# Designing a minibinder against TFB5

The target is general transcription and DNA repair factor IIH subunit TFB5, from Eutetramitia.

Target sequence: MVNAIGGVLIECDPAIKQFILFLNKKHGNRIVLFDLDETHIFVEENQTELIQQELDKLIEENAYTCNQQK

Starting binder sequence: SYVRQFRVLRRIVAKRMRALGAEPPFNPEVDPEFDSDAEEAANIAYLIAIAEDVHARFAGGKSKKASAAERKRLLRNLKNIIELLRLMYPAVAN

Co-folded model of the target and the binder:
Amino acid sequence: MVNAIGGVLIECDPAIKQFILFLNKKHGNRIVLFDLDETHIFVEENQTELIQQELDKLIEENAYTCNQQK
Amino acid sequence: SYVRQFRVLRRIVAKRMRALGAEPPFNPEVDPEFDSDAEEAANIAYLIAIAEDVHARFAGGKSKKASAAERKRLLRNLKNIIELLRLMYPAVAN
């Protein structure tokens, strides 16, 4: 029941959102489920670790913490 | 429970409505609270109905506030939100 939705709502600034959309294209559109607005996207739950890892590489001194909502 | 996600989606719907030139029939500055799953499900269904009505209203018409390109983008966002809400509804109602 609770797991009928296999995704996570991410809130982030527009630059980070564009980076996640870029990652999605590179991964065959298998990361992003829904583009909701300029600062919100809904992504596959099993891809959140990949997103975090790629963000960490991008922001080497300061890990960007996306505001995730279940 | 999807209350936090519902609250976010509700605010996005309100913002998209206002950008199209429509006023939401609820106060987006006040987060709803629910005493039961049945109440949560009813509110999800209500938001779906609002979002679908707005989408239909502007799908074939012109918005005085938004350009044609903006209207198309805003309607695509609403459709995506409706799809997500429709996934949430049975997860809460059952």

The site lies mostly on the target's strands, where hydrophobic Leu9, Phe34, Leu36 and Phe42, joined by the loop residue Ile5, sit beside acidic Asp35, Asp37 and Glu38. The 94-residue binder meets it mainly with its first and third helices.

All structures and outcomes here are computed predictions, not measurements. Replacements are in the binder, and each mutant is compared with the parent sequence, the best design up to that point.

## Q5N

Can Q5N out-bind the parent sequence? No, it is predicted to tie. In the binder's first helix, Gln5 rests against the target's Leu9, and the shorter Asn does the same. The parent sequence stays.

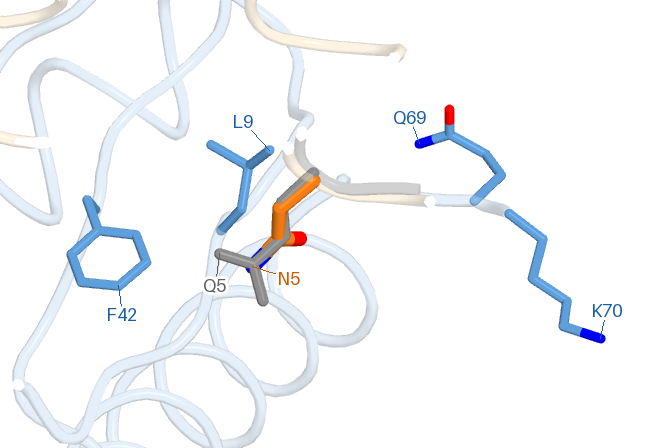
Q5N near the target's Leu9 and Phe42, with the old side chain gray, the new one orange and target residues blue. Throughout, dashed lines are the polar contacts of just the one model drawn; the description keeps to bonds found in a majority of the models.

## L84E

Would L84E strengthen the binder's grip? No, the predicted grip is far weaker. Leu84, in the binder's third helix, nestles among the target's Ile5, Phe34, Leu36 and Phe42. With Glu, no reliable bound arrangement emerges, probably because burying a charge among greasy side chains is costly.

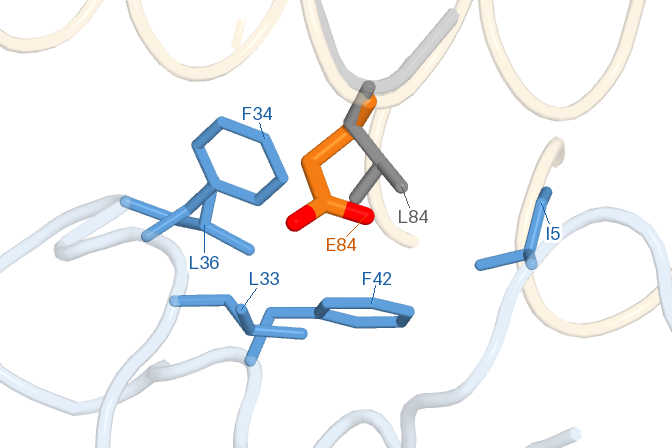
L84E laid onto the earlier design's pose, near the target's Ile5, Phe34, Leu36 and Phe42.

## N77Y

Which direction does binding move with N77Y? Upward, in the prediction. Asn77, in the binder's third helix, hydrogen-bonds to the backbone of the target's Asp35 and touches Leu36. Tyr gives up that bond but lies along Asp35, Leu36 and Asp37.

The ring's broader contact seems to outweigh losses elsewhere: binder Gln5 slips from target Leu9, and binder Asn80 stops packing against target Phe34. This mutant becomes the parent sequence.

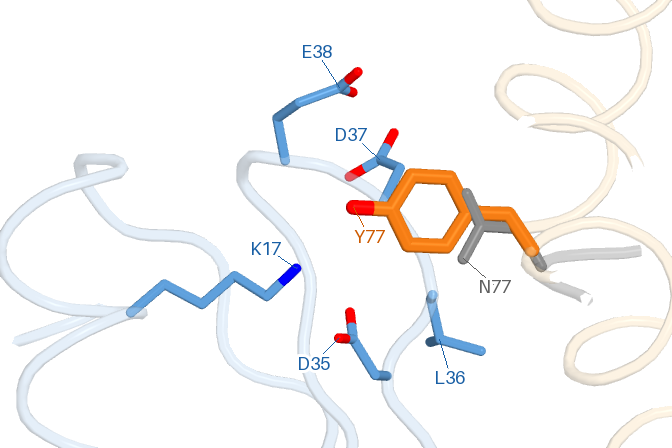
N77Y beside the target's Asp35, Leu36 and Asp37.

## L84D

Does L84D strengthen or weaken the complex? It weakens the modelled complex greatly. Leucine's contacts with the target's Phe34, Leu36 and Phe42 give way to an uncertain placement of the binder. Like Glu, Asp presumably cannot shed its water for so oily a patch.

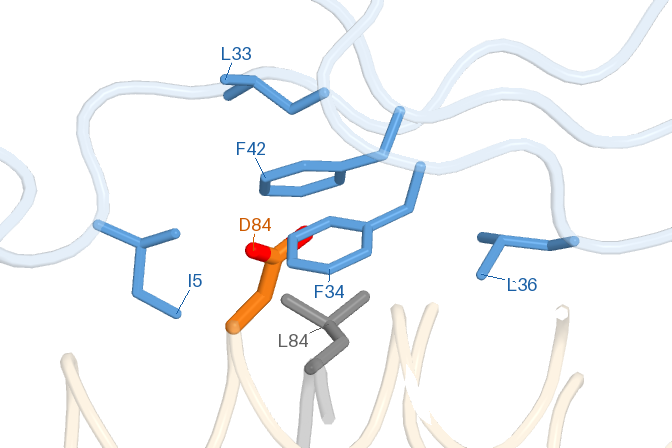
L84D laid onto the earlier design's pose, near the target's Phe34, Leu36 and Phe42.

## Y2L+E83K

Does Y2L+E83K compromise binding? Yes, predicted binding suffers. The binder's loop residue Tyr2 touches the target's Ile5 and hydrogen-bonds to the backbone of Ala4, while Leu finds no lasting contact. In the third helix, Lys83 leans on target Phe34 just as Glu did. Losing Tyr looks the likelier cause, though this pair cannot settle it.

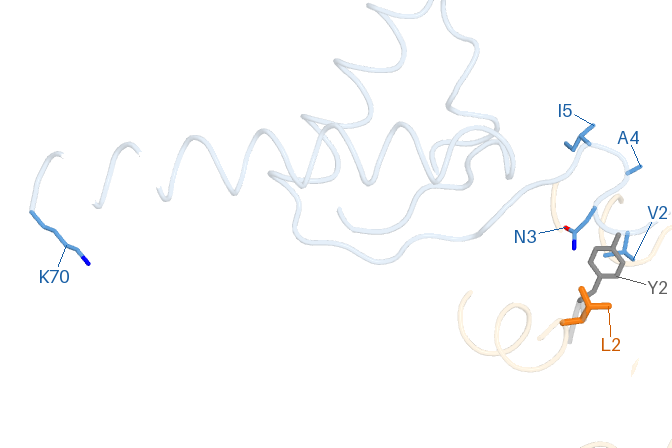
Y2L near the target's Val2, Ala4 and Ile5.

## S1L+Q5E

Is S1L+Q5E a tighter or looser binder than the parent sequence? Looser, by prediction. Neither Ser nor Leu at the binder's tip holds on to the target. Gln5 only grazes the target's Gly7, Leu9 and Phe42, and Glu grazes just Leu9. A charge may suit this nonpolar spot poorly, but the two effects are not separated.

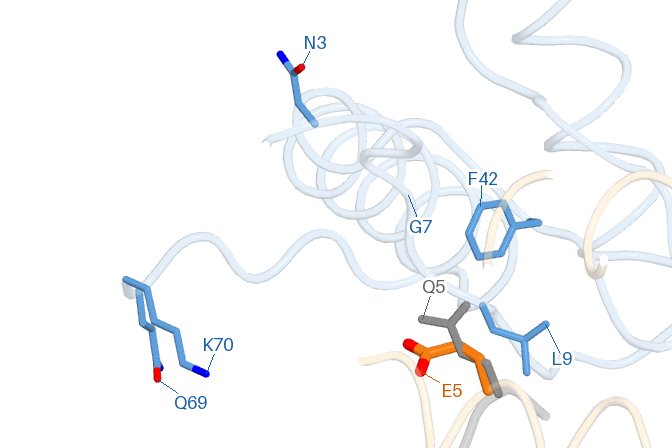
Q5E near the target's Gly7, Leu9 and Phe42.

## Q5M+P90A

Can Q5M+P90A out-bind the parent sequence? Yes, it is predicted to. Where Gln5 merely brushed the surface, Met settles against the target's Leu9 and Phe42, a natural match for a flexible, nonpolar side chain.

Neither Pro nor Ala at binder position 90 makes steady contact, although removing a proline could favor the third helix. Either replacement may contribute, and both are carried forward.

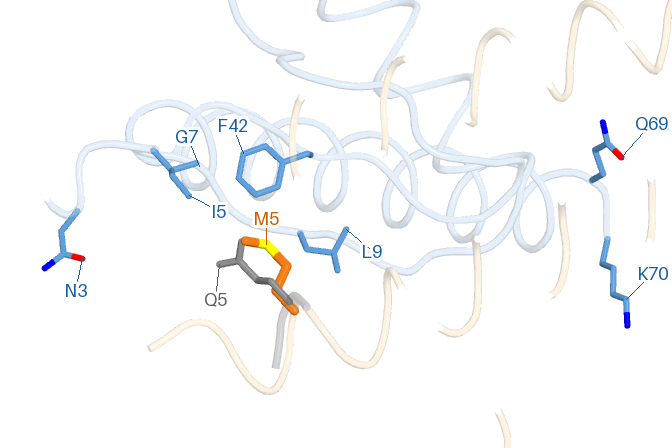
Q5M beside the target's Leu9 and Phe42.

## L87F

Would L87F strengthen the grip? No, it weakens the predicted grip. Leu87, in the binder's third helix, spans the target's Ile5 and Phe34, whereas Phe keeps only Ile5. The rigid ring apparently fits less well between them.

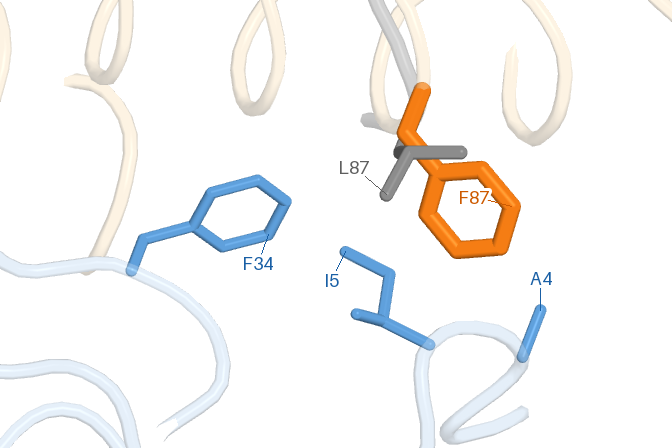
L87F near the target's Ile5 and Phe34.

## R16N+Y77N

Which way does binding move with R16N+Y77N? Nowhere much; the prediction stays flat. In the binder's first helix, Asn16 loses Arg's salt bridge to the target's Glu38. Binder Tyr77, which now hydrogen-bonds to target Lys17 and covers Asp35 through Asp37, becomes an Asn touching only Leu36.

These losses do not explain a tie, especially given Tyr's earlier gain. The parent sequence keeps Arg16 and Tyr77.

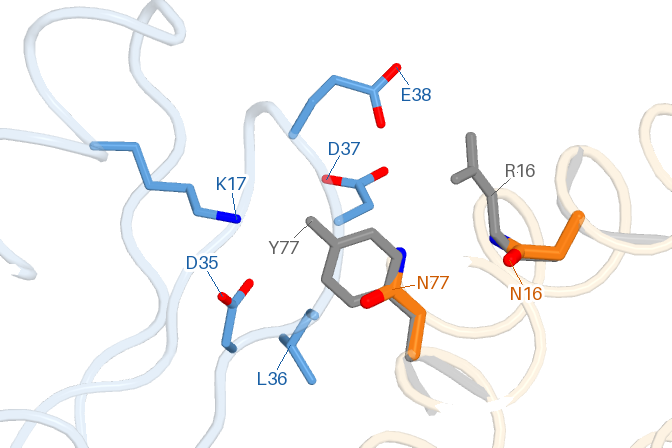
Y77N and R16N near the target's Lys17, Asp35, Leu36, Asp37 and Glu38.

## L84F

Does L84F strengthen or weaken the complex? It weakens it sharply in the model. Phe touches the same target residues as Leu: Ile5, Phe34, Leu36 and Phe42. Contacts alone do not account for the drop, but together with Glu and Asp, it suggests this position needs leucine's size and shape as well as its hydrophobicity.

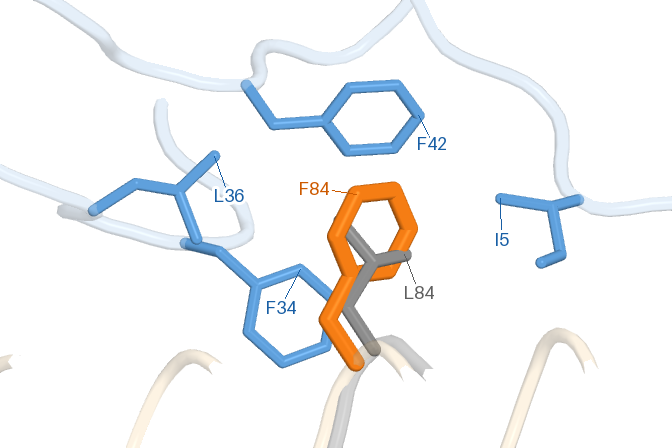
L84F among the target's Ile5, Phe34, Leu36 and Phe42.

## L9G

Does L9G compromise binding? Yes, severely, the prediction says. The binder's own Leu9 only skims the target's Leu36, yet with Gly the complex cannot be placed with confidence. So light a contact hardly explains this. Glycine may destabilize the first helix or leave a gap in the binder's packing.

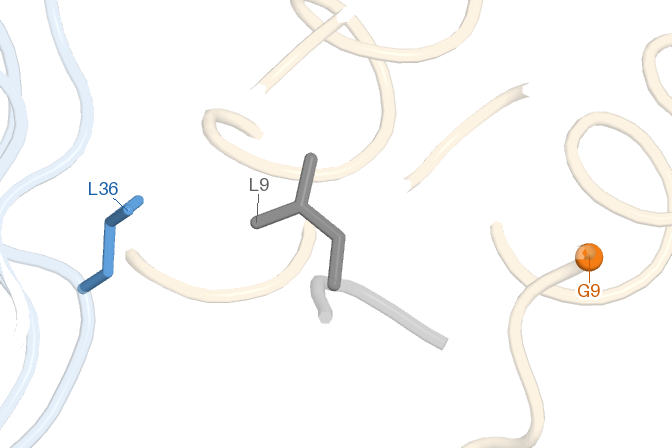
L9G laid onto the earlier design's pose, near the target's Leu36.

## Y77A+L87E

Is Y77A+L87E tighter or looser than the parent sequence? It is predicted to be far looser, with no dependable bound arrangement. Ala removes the ring that reached the target's Lys17 and Asp35 through Asp37. Glu puts a charge where Leu met target Ile5 and Phe34. Both could hurt, and their shares are unknown.

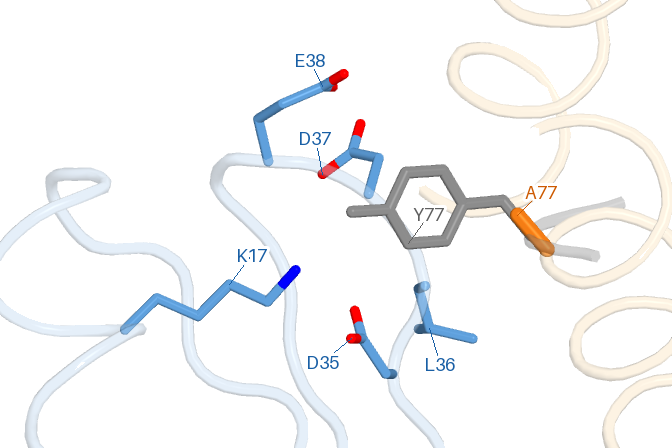
Y77A near the target's Lys17, Asp35, Leu36 and Asp37.

## A49G+Y77R

Can A49G+Y77R out-bind the parent sequence? No, its predicted binding falls short. Binder Arg77 forms salt bridges with the target's Asp35 and Glu38 and still touches Leu36 and Asp37. However, it trades Tyr's hydrogen bond to target Lys17 for a clash of positive charges.

Binder position 49 has no steady target contact before or after, but Gly could loosen the second helix, so Arg cannot take all the blame.

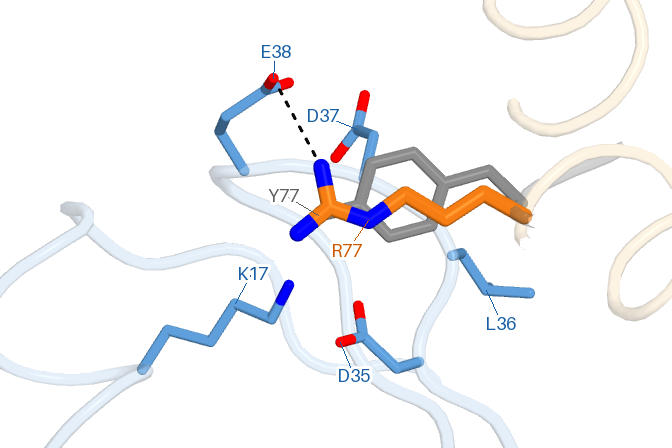
Y77R among the target's Lys17, Asp35 and Glu38.

## Y77E

Would Y77E strengthen the grip? No, the computed grip is much weaker. Glu still touches the target's Leu36 and Asp37, but loses the hydrogen bond to Lys17 and sits close to negatively charged Asp35. Repulsion and the missing ring probably outweigh a new salt bridge from binder Arg16 to target Asp37.

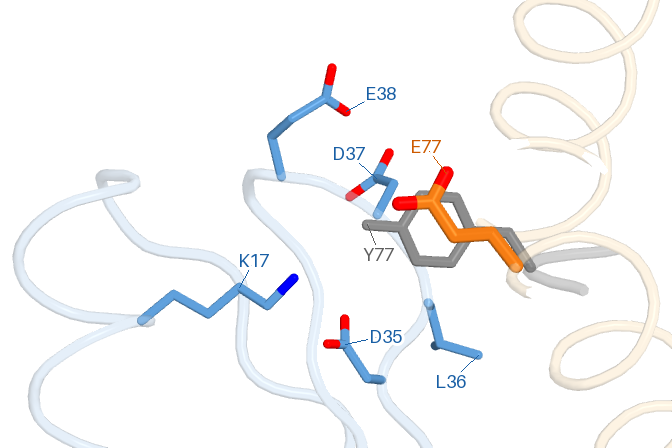
Y77E near the target's Lys17, Asp35 and Asp37.

## E83K

Where does binding go with E83K alone? It is expected to stay about level. Glu and Lys both rest against the target's Phe34, probably through their carbon stems, making the charge unimportant. This points to Y2L as the trouble in the earlier pair, although the parent sequence has since changed. Binder Glu83 stays.

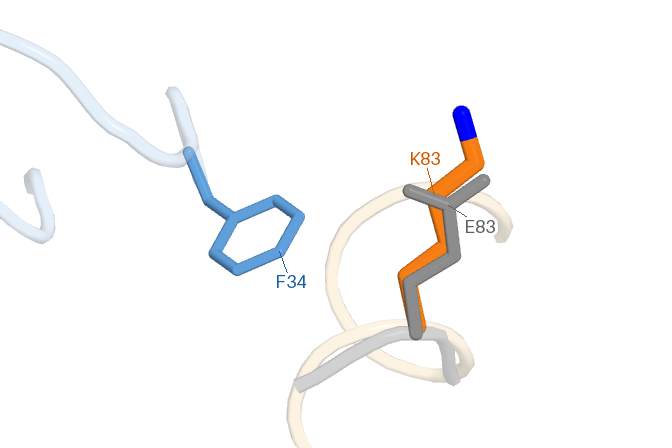
E83K beside the target's Phe34.

## R16K

Does R16K strengthen or weaken the complex? It strengthens the predicted complex. Binder Arg16 pairs with the target's Glu38 alone, while Lys forms salt bridges with both Asp37 and Glu38 and lies against Asp37. Its compact charged tip may fit better between the acids. Elsewhere, binder Ala90 gains a contact with target Val2. The replacement is kept.

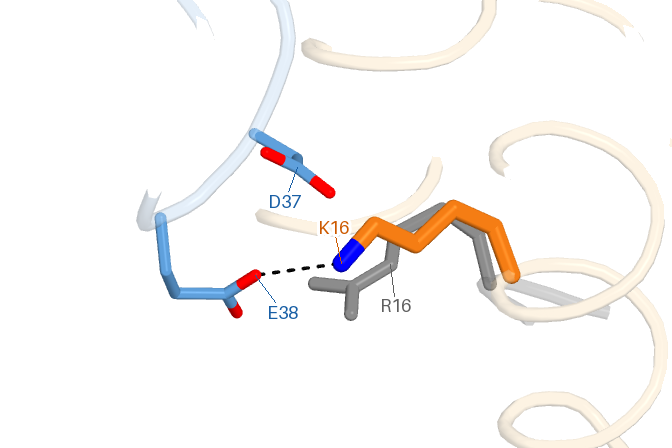
R16K beside the target's Asp37 and Glu38.

## What this target wants

The best design overall carries Q5M+R16K+N77Y+P90A and is predicted to bind far better than the starting one.

Final binder sequence: SYVRMFRVLRRIVAKKMRALGAEPPFNPEVDPEFDSDAEEAANIAYLIAIAEDVHARFAGGKSKKASAAERKRLLRYLKNIIELLRLMYAAVAN

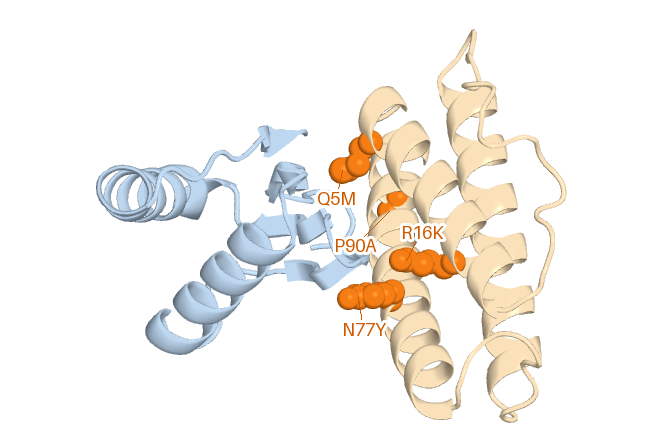
The whole final complex, with the target pale blue, the binder pale orange and side chains that differ from the start as orange spheres.

On the target's hydrophobic patch, the predictions favor leucine at binder positions 84 and 87, facing Phe34 and its neighbors. They also favor Met5 against the target's Leu9 and Phe42, though it was tested only alongside Ala90. The binder's Leu9 and probably Tyr2 are worth keeping, while position 83 accepts Glu or Lys.

Along the acidic edge, the predictions favor binder Lys16 between the target's Asp37 and Glu38. They also favor binder Tyr77, covering target Asp35 through Asp37 and reaching Lys17, although Asn ties when paired with Asn16.

The replacements they disfavor most clearly are acids at binder position 84 or Glu at 77, Phe in place of Leu84 or Leu87, and Gly at position 9.